Researcher: The target is an SDR family oxidoreductase from Brachybacterium: MRSGGVLVNVSSGAATTGAPGEYVHYAAAKAGVDALTKGLAIEVAPRGIRVIGVAPGTVDTQVHADAGEPGRPERIARMHPMGRVGRPEEIASVIAFALSADAGYVAGTTIRAAGGV

The starting antibody Fv is: VH: EVQLVESGGGLVQPGGSLRLSCVASGLTSGLLVMSWVRQAPGKGLEWVSAIDDIVGSTYYSDSVKGRFTISRDSSMNTLYLQMDSLRVEDTAVYFCARLPQFALGPIILLFYGEAYWGQGTLVTVSS VL: QSVVTQPPSVSAAPGQKVTISCSGGSFINVLSFVSWYQQLPGTAPKLLIYDNSKRPSGIPDRFSGSKSGTSATLDITGLQTGDEADYYCGTSDIFSSSYVFGGGTKLTVL

Predicted complex (target, then binder):
């Protein structure tokens, strides 16, 4: 794909899990972002623009705050297939891939970066 | 091959108005997201405003909100900045630019991989 | 009102290396994508680096960018007298849907 630009739409793992018992309205809004990703990608493709969603799962943005919580590693393992939450650097890497030439045929879809959730 | 040409700068009294234009050529994807960036004499770059033809929104720095209005005419690949209630601190060279990225809100991030700048047009606000 | 901070000036001899830093509290973080611009005297800025470390076509590889945590850097090696200019970093601010430039760094080649 040529240098027409890349739109990255920030979604969430909640868009497909539904976030039951937590924030179902957030899940509905993020499922809307996934639909926007598809629709906008089709509209702007003739202009040479790719549109890709990135749906992070739980990401550890407060590592220092979580360090004092007893039982945190075991609680996290019970809640996630990979036994951990994601790191911000891992989400940044997915965005970097989406921007790269290696993703040149990836458009109108959402990359789930949620550790299997 | 891409050219951005600003015009409309000049001398104006405080409280006055001025309309800047930027004609773009060579942009095969259309305007997309375009910005105005200003530079006061001897000072650094300050982003002023942007407009997009993707979701149709406008964006302003706090220093110009309520006084400046950005607009476009996509049929002529032309960008405008209407500047009202001008102040002495608005004195600057005003550049039309396409910056290499822009956030269209909290969920849509646009990345180009290139940037373009016009030559600038001088706006002087003094009495 | 947040300011992305750069050193006001740097200098070195021809053939040497300089490093220009860019940091800005909430604007430069792990998820930020930083660009660098060169502004020769009396001219419009020119893009040197985008997406933290990528060079547009026509920019020689003696210009390189990197980002670590909350700080971004531009390295210029093999300094030439024609590199004497002002250098700015910039990034988009998703919280306010705006763009922010660093305060600028004047490079003098001695």
């Amino acid at each position: 794909m040529r240098s027409g630009g890349v739109l990255v739409n920030v979604s969430s793992g909640a868009a497909t899990t539904g976030a039951p018992g937590e924030y179902v309205h957030y899940a509905a809004a993020k499922a809307g972002v996934d639909a926007l990703t598809k629709g906008l990608a089709i509209e702007v493709a003739p202009r040479g623009i790719r549109v890709i969603g990135v749906a992070p799962g739980t990401v550890d943005t407060q590592v220092h705050a979580d360090a004092g919580e007893p039982g945190r590693p075991e609680r996290i393992a019970r809640m996630h297939p990979m036994g951990r939450v994601g790191r911000p650097e891992e989400i940044a890497s997915v965005i970097a891939f989406a921007l790269s030439a290696d993703a040149g045929y990836v458009a109108g879809t959402t990359i789930r970066a949620a550790g299997g959730v | 091959e891409v050219q951005l040409v600003e015009s409309g700068g000049g001398l104006v009294q405080p409280g006055g108005s001025l309309r800047l234009s930027c004609v773009a050529s060579g942009l095969t994807s259309g305007l997309l997201v375009m910005s105005w960036v200003r530079q006061a004499p001897g000072k650094g770059l300050e982003w002023v405003s942007a407009i997009d033809d993707i979701v149709g929104s406008t964006y302003y720095s706090d220093s110009v909100k309520g006084r400046f209005t950005i607009s476009r005419d996509s049929s002529m690949n032309t960008l405008y900045l209407q500047m009202d209630s001008l102040r002495v601190e608005d004195t600057a060279v005003y550049f039309c630019a396409r910056l290499p990225q822009f956030a269209l809100g909290p969920i849509i991030l646009l990345f180009y991989g290139e940037a373009y700048w016009g030559q600038g047009t001088l706006v002087t606000v003094s009495s | 009102q947040s300011v992305v901070t750069q050193p006001p000036s740097v200098s070195a001899a021809p053939g040497q290396k300089v490093t220009i830093s860019c940091s800005g509290g909430s604007f430069i973080n792990v998820l930020s994508f930083v660009s660098w611009y060169q502004q020769l005297p009396g001219t419009a800025p020119k893009l040197l680096i985008y997406d933290n470390s990528k060079r547009p076509s026509g920019i020689p590889d003696r210009f390189s960018g990197s980002k670590s945590g909350t700080s971004a850097t531009l390295d210029i090696t093999g300094l030439q007298t024609g590199d004497e200019a002002d250098y700015y970093c910039g990034t988009s601010d998703i919280f306010s849907s705006s763009y922010v430039f660093g305060g600028g760094t004047k490079l003098t080649v001695l």

Modeller: All structures and binding outcomes here are computed, and none is measured.

Researcher: Numbering each chain sequentially, characterise the outcome of heavy L to I at position 32 with heavy I to V at position 107.

Modeller: Improved predicted binding, so this becomes the baseline. In CDR-H1, heavy I32 still rests against target I49. In CDR-H3, heavy V107 keeps the backbone hydrogen bond to target V10 and the contact with target V33. Heavy I54 loses target L7. These contacts don't explain the gain.

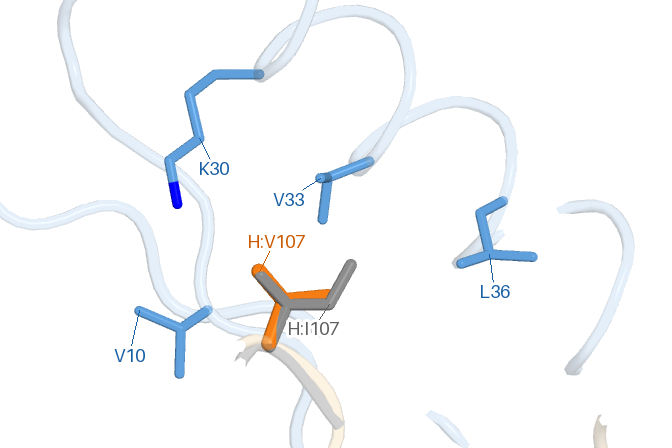
Heavy I to V at position 107, old side chain gray and new orange, with target V10, K30, V33 and L36 in blue. In every panel, a dashed line is a polar contact in that particular model; the discussion ignores those that don't recur across predictions.

Researcher: If the baseline acquires heavy L to Y at position 104 and L to R at position 110, which way does binding move?

Modeller: Sharply downward, the prediction says, with no reliable placement of the binder. Both CDR-H3 leucines meet target L7, though heavy L104 only grazes it. A charged arginine probably suits that greasy strand residue poorly, but the tyrosine may contribute.

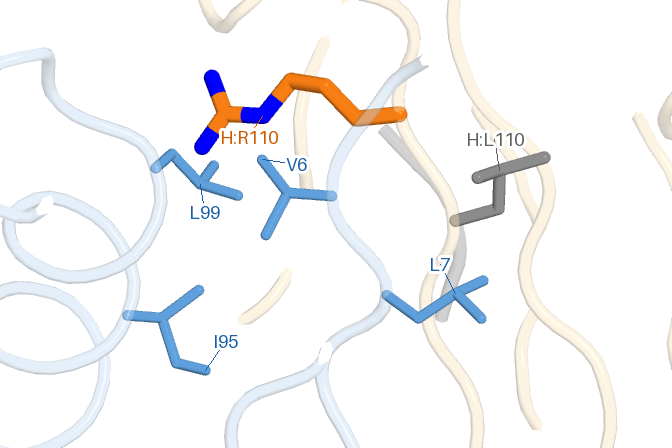
Heavy L to R at position 110, overlaid on the earlier pose, with target V6, L7, I95 and L99.

Researcher: Suppose we have heavy V to F at position 107, L to I at position 110 and F to L at position 111, plus light V to I at position 30. Is it a poorer binder?

Modeller: Yes, predicted to be far poorer, with no dependable pose. In the baseline, heavy F111 lies against target V8 and L99, and light V30, in CDR-L1, against target P88 and E89. All the replacements are hydrophobic, which suggests that shape matters too.

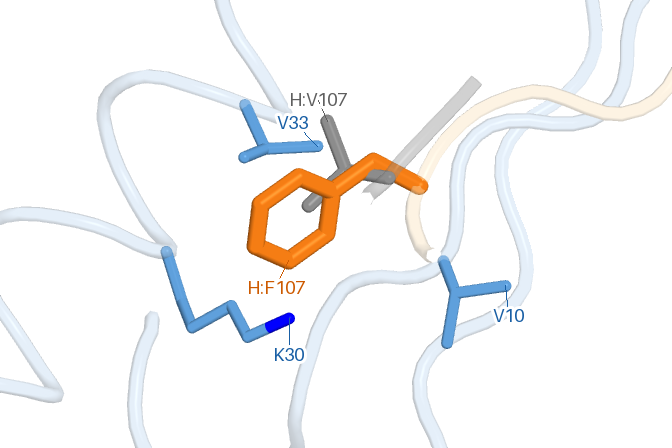
Heavy V to F at position 107, with target V10, K30 and V33.

Researcher: Characterise the outcome of light F to M at position 33.

Modeller: Essentially unchanged predicted binding, so the baseline stays. The CDR-L1 ring sits against target I95 and L99, which methionine only brushes. Close contact there seems dispensable.

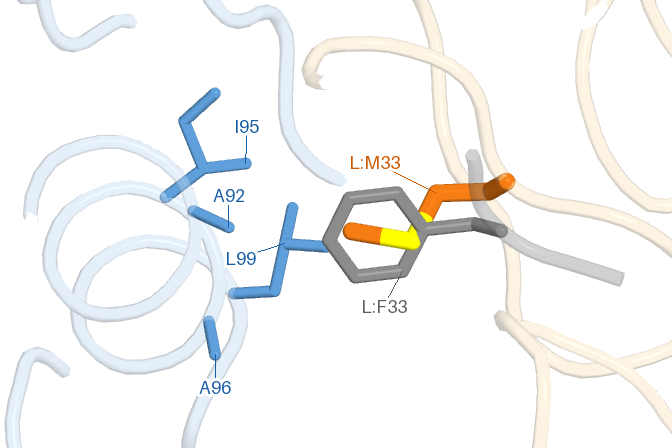
Light F to M at position 33, with target A92, I95, A96 and L99.

Researcher: Where does binding go with heavy L to R at position 109 and F to A at position 111, plus light V to L at position 30 and L to Y at position 31?

Modeller: Far downward in the prediction, leaving the pose uncertain. In the baseline, heavy L109 and F111 pair their backbones with target V8 and V6, while light L31 meets target P88, I91 and A92. Adding charge and removing a ring plausibly spoil the hydrophobic fit, though this round isolates neither.

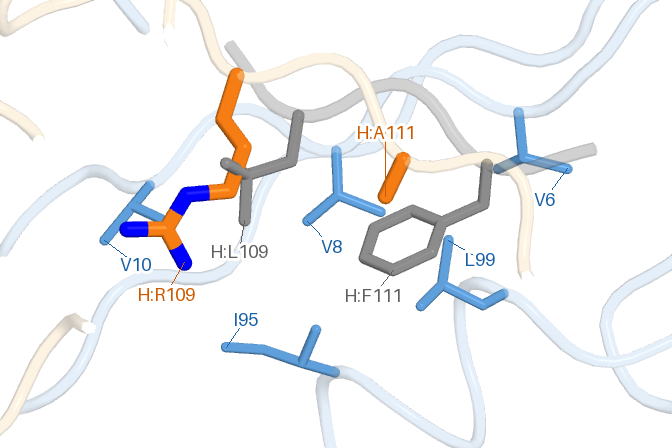
Heavy F to A at position 111 and L to R at position 109, with target V6, V8, V10, I95 and L99.

Researcher: Suppose heavy G to D at position 30 is present. Is binding poorer?

Modeller: No, it is predicted to be better, and the mutation is kept. The CDR-H1 glycine only skims target R47, while aspartate lightly touches target G4, G5, R47 and I49. Elsewhere, heavy Y112 gains a hydrogen bond to target R2 and contact with target G5, and light D51 gains a salt bridge to that R2. Negative charge near target R47 may help, although no salt bridge appears there.

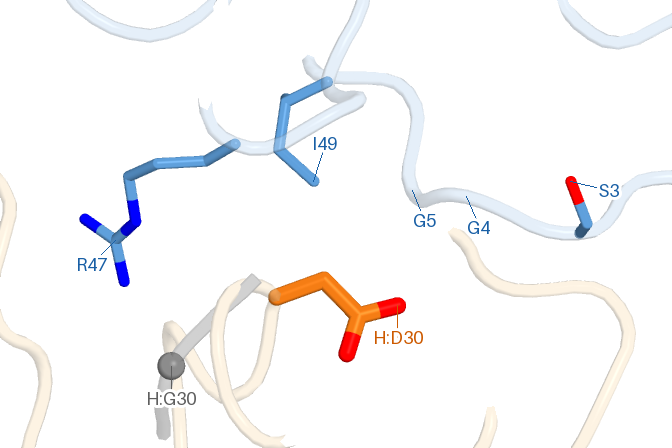
Heavy G to D at position 30, the old binder overlaid on the new pose, with target S3, G4, G5, R47 and I49.

Researcher: Characterise heavy I to L at position 32 together with heavy F to L at position 111.

Modeller: Severely impaired predicted binding, without a trustworthy pose. Leucine at heavy 32 already meets target I49 in the starting design, so suspicion falls on removing the ring from target V8 and L99.

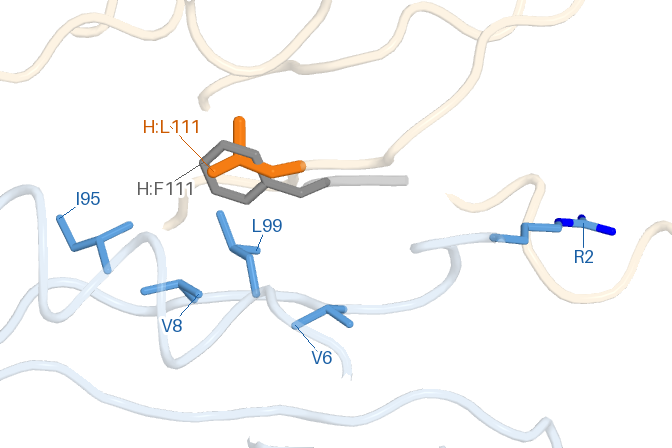
Heavy F to L at position 111, with target R2, V6, V8, I95 and L99.

Researcher: If the baseline acquires heavy Y to H at position 112 and G to K at position 113, plus light D to N at position 51 and S to V at position 92, where does binding move?

Modeller: Upward, as modelled, and all four carry forward. In CDR-H3, heavy H112 keeps target G5 but loses the hydrogen bond to target R2, and heavy 113 shifts its faint contacts from target M1 and R2 to S3 and L99. Light N51, in CDR-L2, gives up the salt bridge, while light 92, in CDR-L3, has no lasting contact either way. The gain is unexplained, but those bonds to target R2 appear expendable.

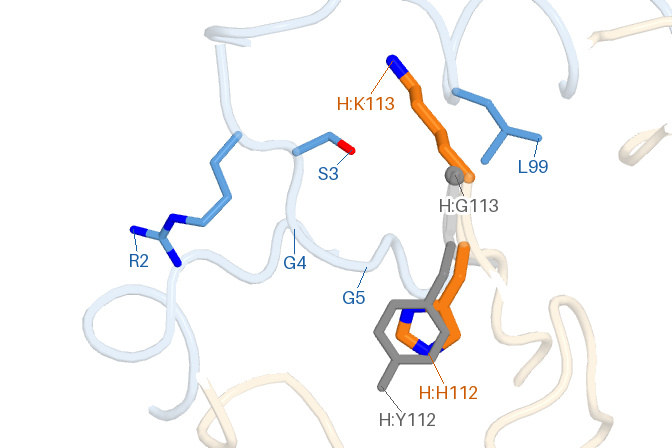
Heavy Y to H at position 112 and G to K at position 113, with target R2, S3, G4, G5 and L99.

Researcher: Suppose we add heavy A to F at position 115. Does binding suffer?

Modeller: No, predicted binding improves, making this the baseline. Neither residue at this CDR-H3 position steadily touches the target, so the effect is presumably indirect. Heavy T28 gains a backbone hydrogen bond with target R2, heavy D30 a salt bridge with target R47, and heavy I32 contact with target G4. Heavy S29 loses its backbone bond to target R47, and heavy H112 leaves target G5.

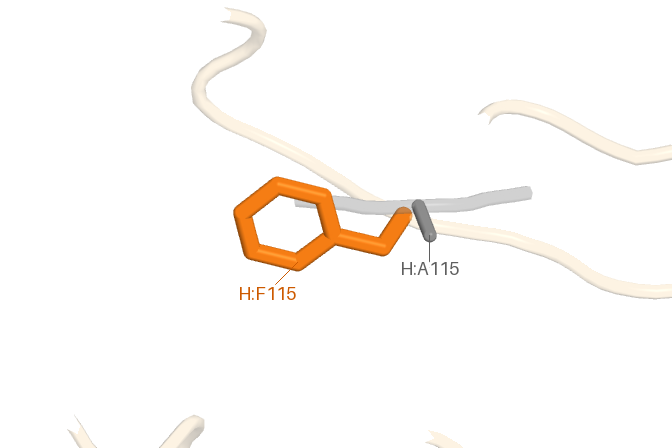
Heavy A to F at position 115, with no target residue near enough to draw.

Researcher: Characterise the outcome of heavy D to L at position 53.

Modeller: Greatly impaired predicted binding. This CDR-H2 position keeps its backbone hydrogen bond to target R47 but loses the salt bridge, so the charge is probably what counts. Contacts from heavy T28 and light V30 and L31 also drop away.

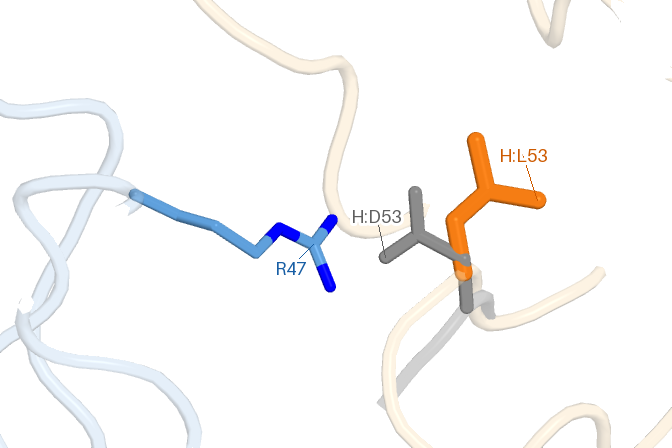
Heavy D to L at position 53, with target R47.

Researcher: Which way does binding move with heavy D to Q at position 30, D to W at position 53, V to Y at position 107 and F to A at position 111?

Modeller: Steeply downward in the prediction, and no convincing pose emerges. Both acidic partners of target R47 vanish, as does the ring against target V8, I95 and L99, and tyrosine may crowd target V33. Any of these could contribute.

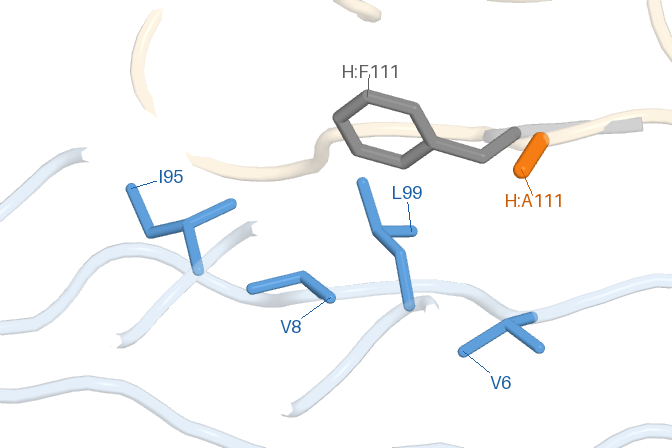
Heavy F to A at position 111, with target V6, V8, I95 and L99.

Researcher: Suppose light N to S at position 51 is present. Is the binder poorer?

Modeller: No, it is predicted to be about as good, and the baseline stands. Asparagine only grazes target L99 and serine makes no steady contact, so little seems at stake.

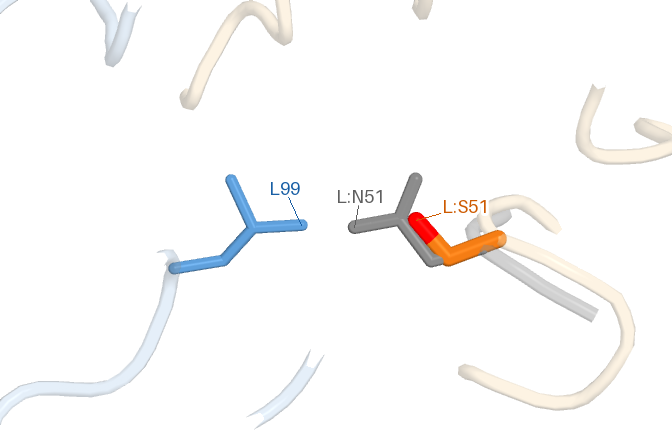
Light N to S at position 51, with target L99.

Researcher: Characterise heavy D to T at position 53, L to T at position 104 and F to M at position 111, plus light L to G at position 31.

Modeller: Heavily impaired predicted binding, with the pose unresolved. The mutations remove an acid facing target R47, the aromatic ring, and leucines beside target L7 and V10. Their effects cannot be separated.

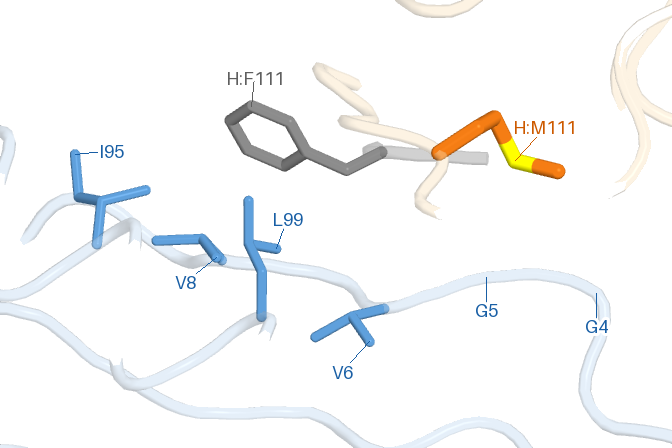
Heavy F to M at position 111, overlaid on the earlier pose, with target V6, V8, I95 and L99.

Researcher: If the baseline acquires only heavy F to L at position 111, where does binding go?

Modeller: Far downward, as modelled. Leucine keeps the backbone bond to target V6 and contact with L99 but loses target V8 and I95, and heavy L109 loses target V10. New contacts with target G4 and G5 don't compensate. The broad ring apparently fills the space between strand and helix as leucine cannot.

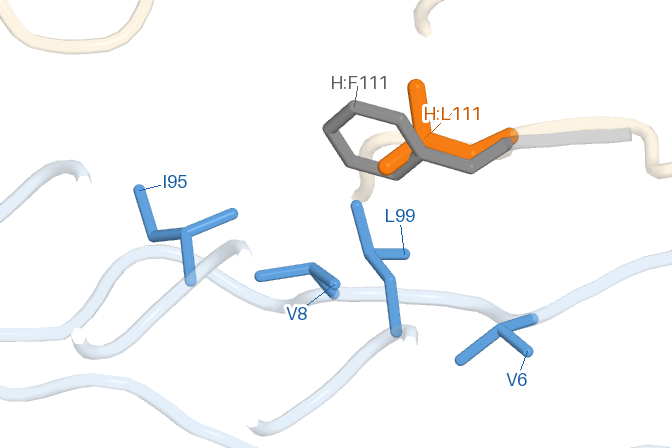
Heavy F to L at position 111, with target V6, V8, I95 and L99.

Researcher: Which design is best overall?

Modeller: The one from round nine, predicted to bind far better than the start: VH: EVQLVESGGGLVQPGGSLRLSCVASGLTSDLIVMSWVRQAPGKGLEWVSAIDDIVGSTYYSDSVKGRFTISRDSSMNTLYLQMDSLRVEDTAVYFCARLPQFALGPVILLFHKEFYWGQGTLVTVSS VL: QSVVTQPPSVSAAPGQKVTISCSGGSFINVLSFVSWYQQLPGTAPKLLIYNNSKRPSGIPDRFSGSKSGTSATLDITGLQTGDEADYYCGTVDIFSSSYVFGGGTKLTVL

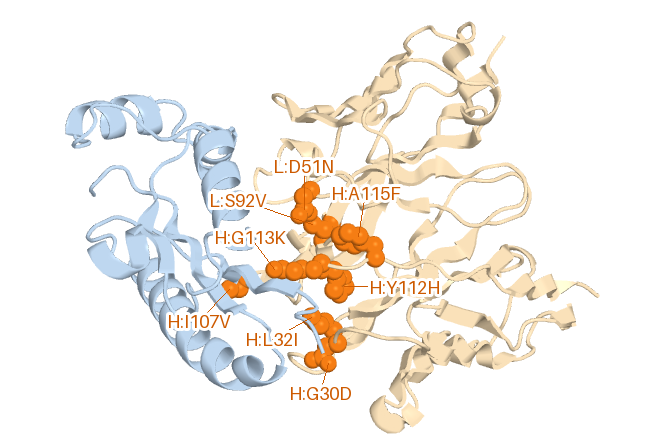
The final complex, target pale blue and binder pale orange, with side chains that differ from the start as orange spheres.

Researcher: What does this target want from a binder?

Modeller: The predictions favor a CDR-H3 whose backbone at heavy 107, 109, 111 and 113 pairs with target V10, V8, V6 and G4. They favor hydrophobic side chains from heavy 107 to 111, especially phenylalanine at 111, and aspartates at heavy 30 and 53 around target R47. Aliphatic heavy I32 and I54 and light V30 and L31 cover nearby hydrophobic surface, while light 33 and 51 tolerate the changes tried. Heavy F115 seems to help indirectly. Avoid shrinking heavy F111, removing the charge of heavy D53 and, less certainly, placing arginine at heavy 109 or 110 or aromatic bulk at heavy 107.